Editing a minibinder against a PhoU domain protein

The target is a bacterial PhoU domain protein: MKLLSGKVSPIAKDVVQALLDAELIEVADDMVEEVVMDIESVLKEYIRLDKEISDRARDIIATQHLNYHETNRVKAQVARDREFGIGDQMLEYLIRQITDMLFHSRHVDEVYGMDNELVVVMSPILRRHLNADEDLDLEVKKRIRNMQEGTVAFEVQYKKVQEELRRTRKLG

The starting minibinder is: NELSPLEIILILLEMMGTVLPIIEELEAQGEGAEEELNAANALFVWLQGMYEDYVDEFSEEIYEELYGEEYGEEYEEEYEENQ

Backbone model:
Amino acid sequence: MKLLSGKVSPIAKDVVQALLDAELIEVADDMVEEVVMDIESVLKEYIRLDKEISDRARDIIATQHLNYHETNRVKAQVARDREFGIGDQMLEYLIRQITDMLFHSRHVDEVYGMDNELVVVMSPILRRHLNADEDLDLEVKKRIRNMQEGTVAFEVQYKKVQEELRRTRKLG
Amino acid sequence: NELSPLEIILILLEMMGTVLPIIEELEAQGEGAEEELNAANALFVWLQGMYEDYVDEFSEEIYEELYGEEYGEEYEEEYEENQ
Repeated sequence: MKLLSGKVSPIAKDVVQALLDAELIEVADDMVEEVVMDIESVLKEYIRLDKEISDRARDIIATQHLNYHETNRVKAQVARDREFGIGDQMLEYLIRQITDMLFHSRHVDEVYGMDNELVVVMSPILRRHLNADEDLDLEVKKRIRNMQEGTVAFEVQYKKVQEELRRTRKLG
Repeated sequence: NELSPLEIILILLEMMGTVLPIIEELEAQGEGAEEELNAANALFVWLQGMYEDYVDEFSEEIYEELYGEEYGEEYEEEYEENQ
């Protein structure tokens, strides 16, 4: 699962609306946008920390002369050392961060849901958006593998990928 | 003229695809190529980091090109940049 900057606002809006619809939080009508922004801040901080941890992992690869294959292992170790949830732990981590924000936000009048009720409402929303971001990442990575396999014809494959991206944009 | 984010992403993918077989060749050479291998691995992770940064910064544009209005219709992008 992966969180990209373009999904911060859609996720925050969907989460707030679902929590309101399930009657798990009480928010004055004029404060709903403030709660959306509170959740956006949690998501933006996740993106910032994930980038910092990824950058640290790549720095370790370079300075300790490790193979690029080890990047994911090193990132997982750096994340574990900082108690940061990635991969299979990302969803639980995000829900915990959002829940903590809801209890501390002055824009939320009341949190009625127990932790398990909040998880049931937020999990499907987060999974849907985070899986969509992972699908984008997989599609882009699939194109890099095709370029690698056609190294002699690399210029030809480069043009094909570029044209496919342009055609998708034009067909829009 | 300046390159678009998507053109930069494609160039980064091309560069990463060029570095991979170089790494494989250097690994096959063994201890005599350690300095070059270390440099090639460092270059690859640097390119990967730039790639990830550009994908994140321009994720909305990429989504529109791969899954945009044609794919998504109007299913829930109420807070997209066009409102």

All structures and effects on binding described here are computational predictions, not measurements.

What happens when the binder takes E14P in its first helix and V45T in its second?

Result: The modelled interface deteriorates sharply. Position 14 still rests against the target's F154, and position 45 against its R58, I61 and Y68, so the contacts alone don't explain the drop. Proline may disrupt the helix, or threonine's hydroxyl may suit its site less well than valine's methyl group. The starting design remains the best so far.

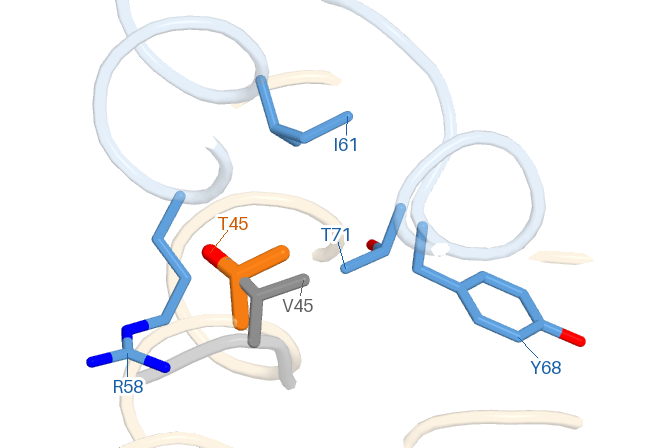
V45T beside the target's R58, I61 and Y68, with the old side chain gray, the new one orange and target residues blue. Each close-up shows one of several predicted models, with close polar atoms joined by dashes; a bond that most other predictions lack is treated as absent in the text.

How does the starting design respond to L13V and E52Q?

Result: The predicted effect is negative, and neither edit is kept. The smaller V13 still meets the target's I144, but neutral Q52 only grazes the target's R58, where glutamate made a salt bridge. The binder shifts, and its D56 loses hydrogen bonds to the target's S5. The missing charge pair is a plausible cause.

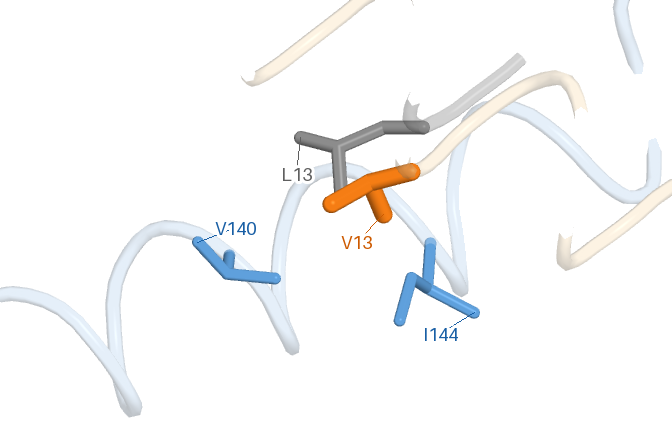
L13V near the target's V140 and I144, with the old binder overlaid on the new pose.

What about E14L, together with E78G in the third helix?

Result: The modelled interface improves. Position 14 lies against the target's F154 before and after, and oily leucine probably suits that aromatic ring better than charged glutamate. The binder's L6 also gains contact with the target's R143. Position 78 has no stable contact with either side chain, though its contribution cannot be separated out. Both edits carry forward into the best design so far.

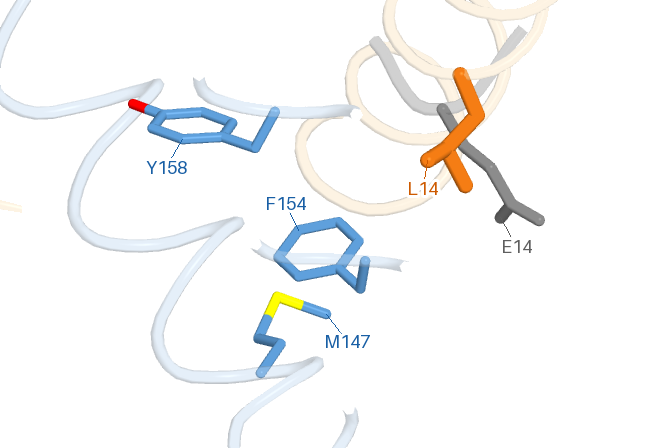
E14L with the target's M147, F154 and Y158.

What do L66V and Y67D do in the loop after the binder's second helix?

Result: Their predicted effect is positive, and both join the best design so far. L66 lay against the target's E139 and R143, while Y67 brushed E139. Neither replacement holds a lasting contact. The binder changes pose, so trimming the loop's side chains may let the helices settle better, but the lost contacts don't themselves explain a gain.

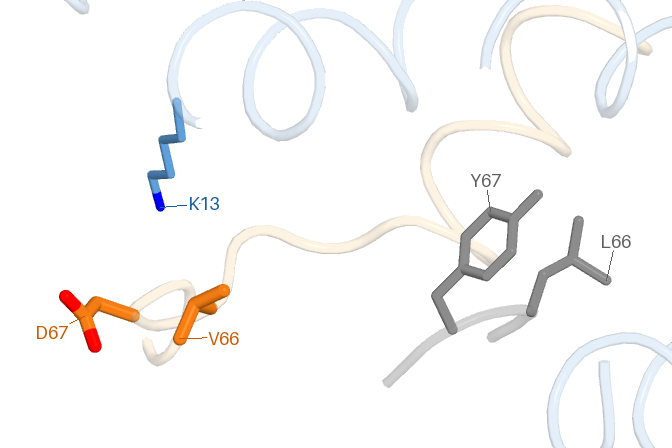
L66V and Y67D with the target's K13, the old binder overlaid on the new pose.

Do E74I and E77G, both in the third helix, make a difference?

Result: The predicted effect is about neutral, so they are left behind. Neither position engages the target consistently, before or after. As the pose moves, the backbone of the binder's G17 gains a hydrogen bond to the target's Q157, while the binder's D56 leaves the target's L4.

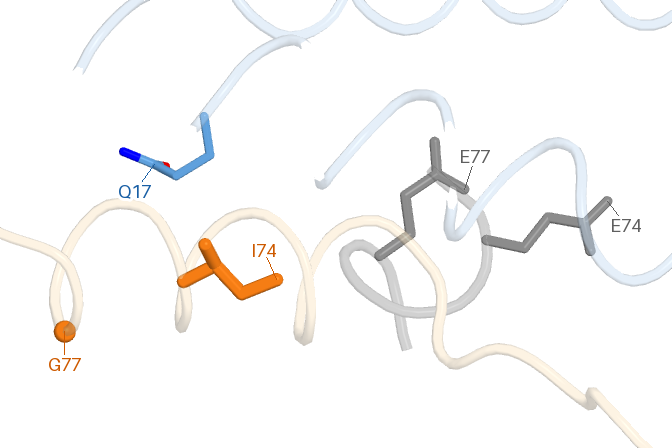
E74I and E77G with the target's Q17, the old binder overlaid on the new pose.

How do F58W and E61Q fare in the second helix?

Result: The modelled interface holds roughly level, and the best design so far stays. F58 sat against the target's L136 and L165. The larger tryptophan keeps L136 and trades L165 for V140, suggesting that this hydrophobic patch accepts either ring. Position 61 has no regular partner on the target in either form.

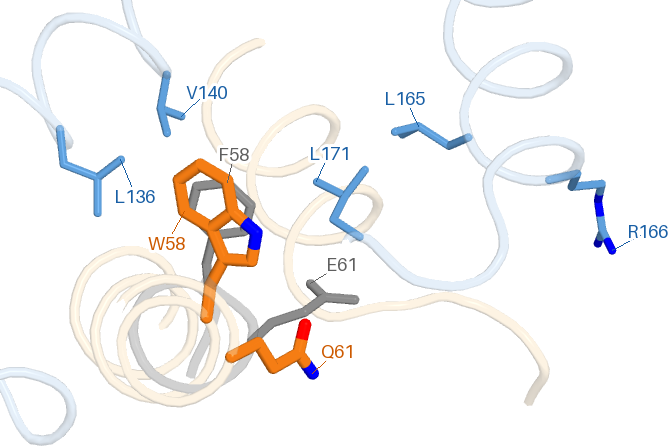
F58W and E61Q, shown with the target's L136, V140 and L165.

What follows from L10E in the first helix and N38E in the second?

Result: The modelled interface deteriorates, and the pair is dropped. E10 keeps leucine's contact with the target's I144 and adds a hydrogen bond to its Q148. E38 stays against the target's H65 and now hydrogen bonds to it. These bonds may not repay the cost of drawing charged groups out of water, especially beside hydrophobic I144.

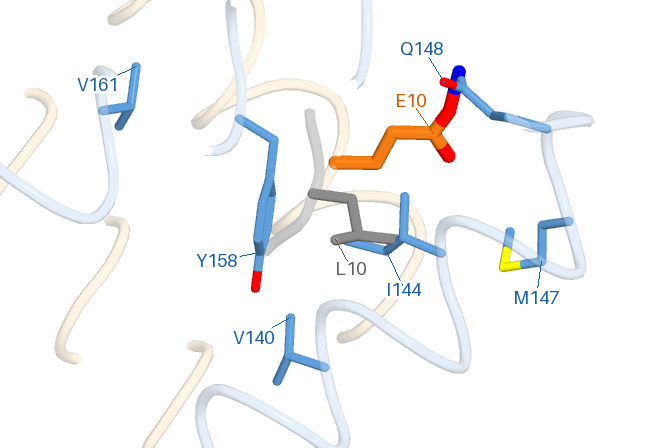
L10E among the target's V140, I144 and Q148.

What if the second helix carries N41L and F58M?

Result: The predicted effect is strongly negative, so neither is retained. N41 nestled against the target's N67 and hydrogen bonded to the backbone of its Y68. Leucine's side chain cannot make that bond and meets the target's H69 instead. M58 gives up the target's L136 and L165, just skimming its R143. In the shifted pose, the binder's L20 and I23 leave Y68, and its E27 loses a hydrogen bond to N67. Either edit could be responsible.

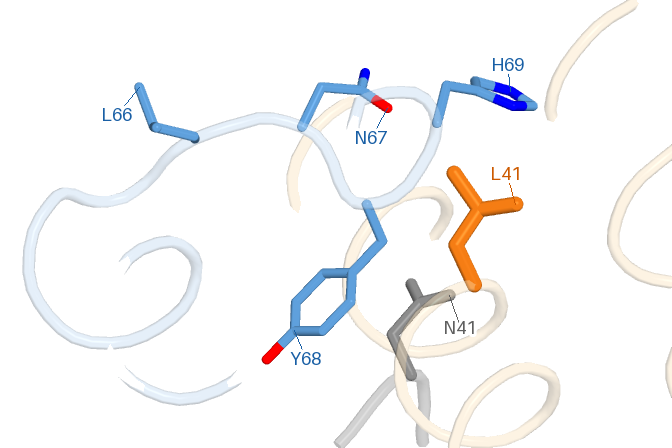
N41L next to the target's N67, Y68 and H69.

Where do L6I in the first helix and E60Q in the second take the design?

Result: The modelled interface is neither clearly better nor worse. L6 only brushed the target, whereas I6 sits against its V140, R143, I144 and M147. Q60 stays beside the target's S5, as glutamate did. The extra packing brings no evident net benefit, and the edits are set aside.

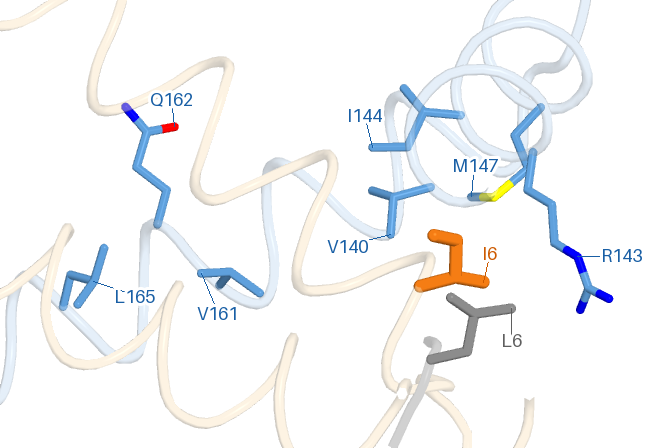
L6I with the target's V140, R143, I144 and M147.

What comes of the positively charged pair L13R and E52K?

Result: The modelled interface deteriorates badly, and both are discarded. R13 still touches the target's I144, now bringing a charge to a hydrophobic neighbour. K52 loses the salt bridge to the target's R58 and ends up near its K2, another positive charge. The binder's S59 also loses its hydrogen bond to the backbone of the target's G6. Both trials that remove E52 have fared poorly, although both also alter position 13.

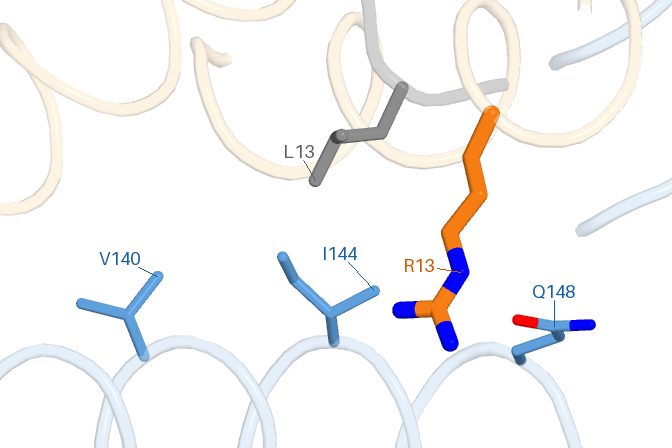
L13R near the target's V140, I144 and Q148.

How does the binder handle I11Y in the first helix and A42M in the second?

Result: The predicted effect is negative, leaving the best design so far unchanged. Position 11 has no consistent target contact as either residue. Position 42 meets the target's A62 both times, but methionine needs much more room than alanine. Crowding there could explain the shifted pose, though tyrosine might also disturb the binder itself.

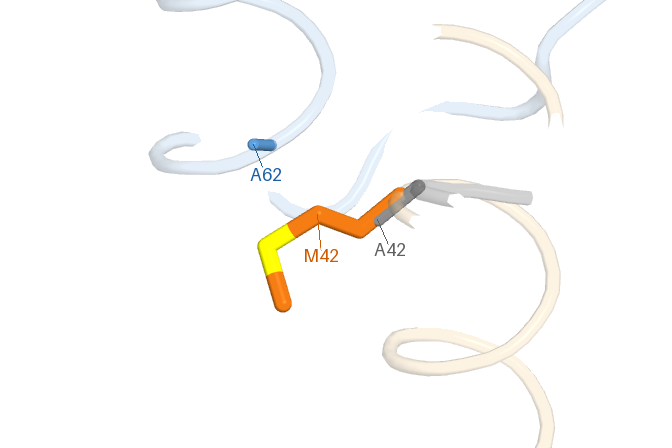
A42M facing the target's A62.

What is the effect of E7L and L10M in the first helix?

Result: The predicted effect is close to neutral, and neither carries forward. L7 reaches the target's M147, where glutamate had no settled contact. M10 keeps the target's I144 and extends to its F154. Methionine preserves the hydrophobic character of position 10, which may be why it is tolerated.

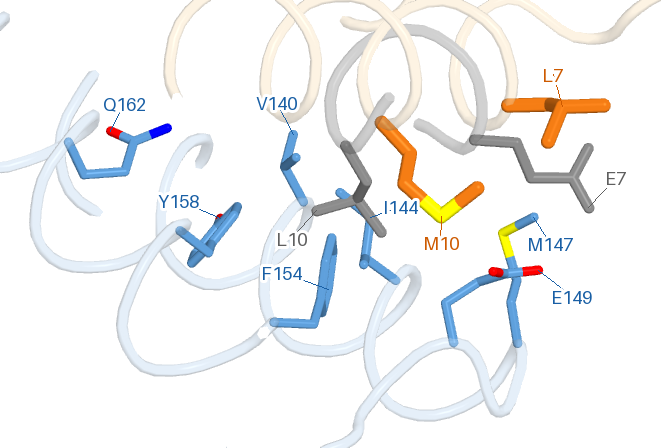
L10M and E7L with the target's I144, M147 and F154.

What happens when N41L is paired with S59L, also in the second helix?

Result: The predicted effect is heavily negative, and the pair is rejected. L41 touches the target's N67 and Y68 but lacks asparagine's bond to the Y68 backbone. L59 keeps the target's L4 and adds its L136 and V140, yet forfeits serine's bond to the G6 backbone. The binder's E27 again loses N67. Added hydrophobic contact seems a poor substitute for these hydrogen bonds. N41L is common to two steep declines, but is never tested alone.

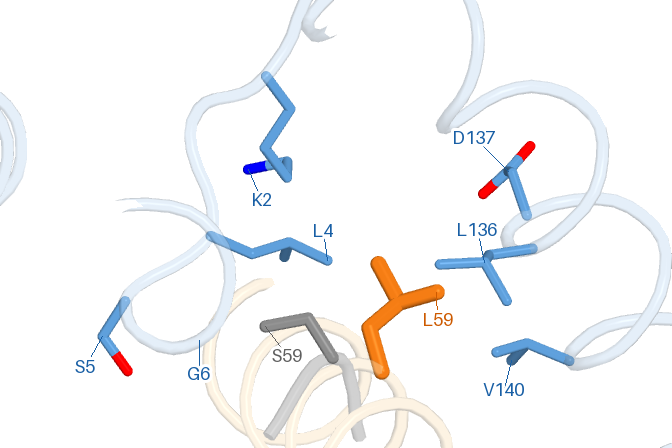
S59L among the target's L4, G6, L136 and V140.

How do S4H, near the binder's N terminus, and N38Y play out?

Result: The modelled interface stays much the same, so the best design so far stands. H4 loses serine's faint touch on the target's Y158. Y38 rests against the target's H65, as asparagine did, suggesting that this spot has room for a ring without clearly rewarding one.

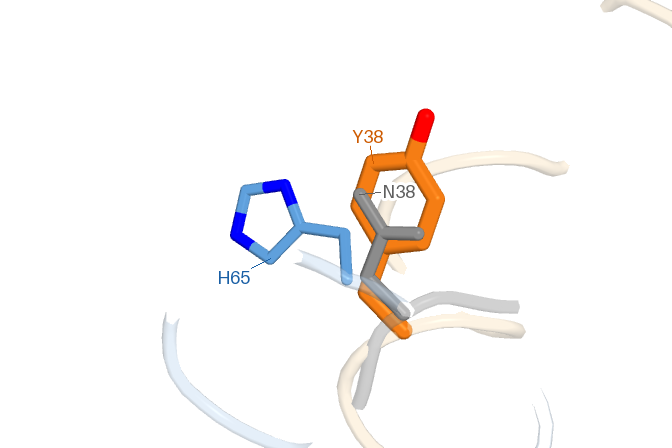
N38Y beside the target's H65.

What about I9A in the first helix with E60V in the second?

Result: The predicted effect is essentially neutral, and the edits are not adopted. I9 only grazed the target's V140, so alanine has little to lose there. V60 keeps the contact with the target's S5. With glutamine also tolerated, position 60 appears not to need a charge.

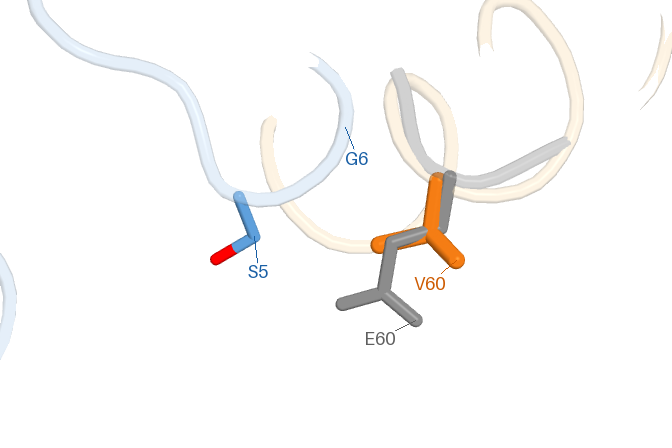
E60V by the target's S5 and G6.

What do the acidic edits S4D and L13E bring?

Result: The modelled interface shows little overall change, and neither is kept. D4 gives up a marginal contact with the target's Y158, and E13 no longer holds against its I144. Since that leucine contact appears dispensable here, the earlier declines with L13V and L13R more likely reflect the accompanying loss of the binder's E52.

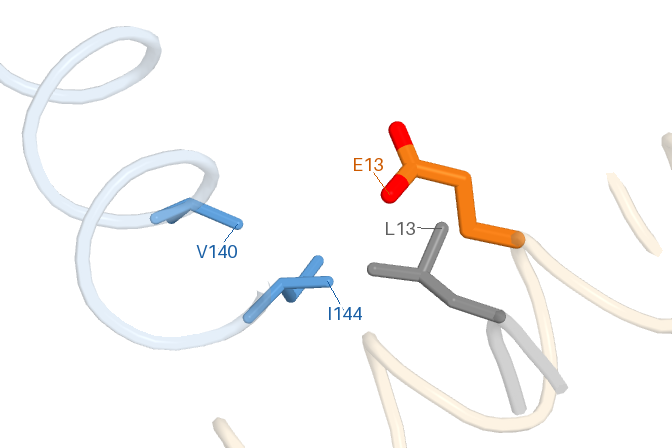
L13E near the target's V140 and I144.

The best design overall carries E14L, L66V, Y67D and E78G, and its modelled interface is greatly improved over the start. Its sequence is: NELSPLEIILILLLMMGTVLPIIEELEAQGEGAEEELNAANALFVWLQGMYEDYVDEFSEEIYEEVDGEEYGEEYEEGYEENQ

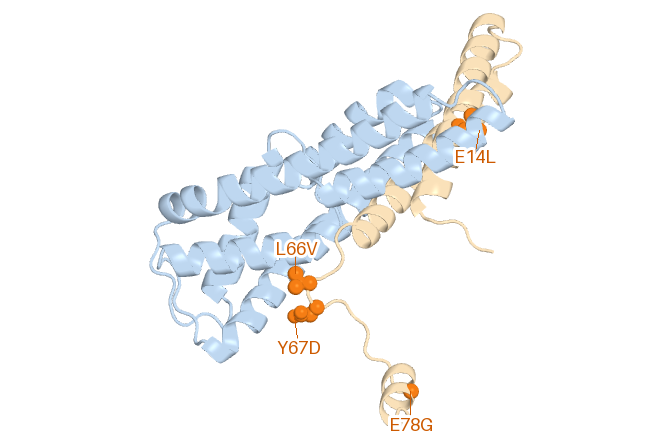
The final complex, with the target pale blue, the binder pale orange and side chains that differ from the start as orange spheres.

For this target, the predictions favor hydrophobic side chains at binder positions 10 and 14, against the target's I144 and F154, and an aromatic ring at 58, against its L136. The binder's L20, I23, F44 and V45 gather around the target's Y68, although only V45 was varied. A small residue looks safest at binder position 42, opposite the target's A62, and the loop at 66 and 67 needs no bulky side chains.

The predictions also favor keeping the polar anchors: the binder's E52 paired with the target's R58, and its N41 and S59 bonded to the target's backbone at Y68 and G6. The binder's E27, D53 and D56 add links to the target's N67, K51 and S5, but were not edited.

Because edits came in pairs, individual preferences remain inferences. They argue against proline at binder position 14, threonine at 45, glutamate at 10, removing the negative charge at 52, and trading backbone hydrogen bonds for extra hydrophobic contact.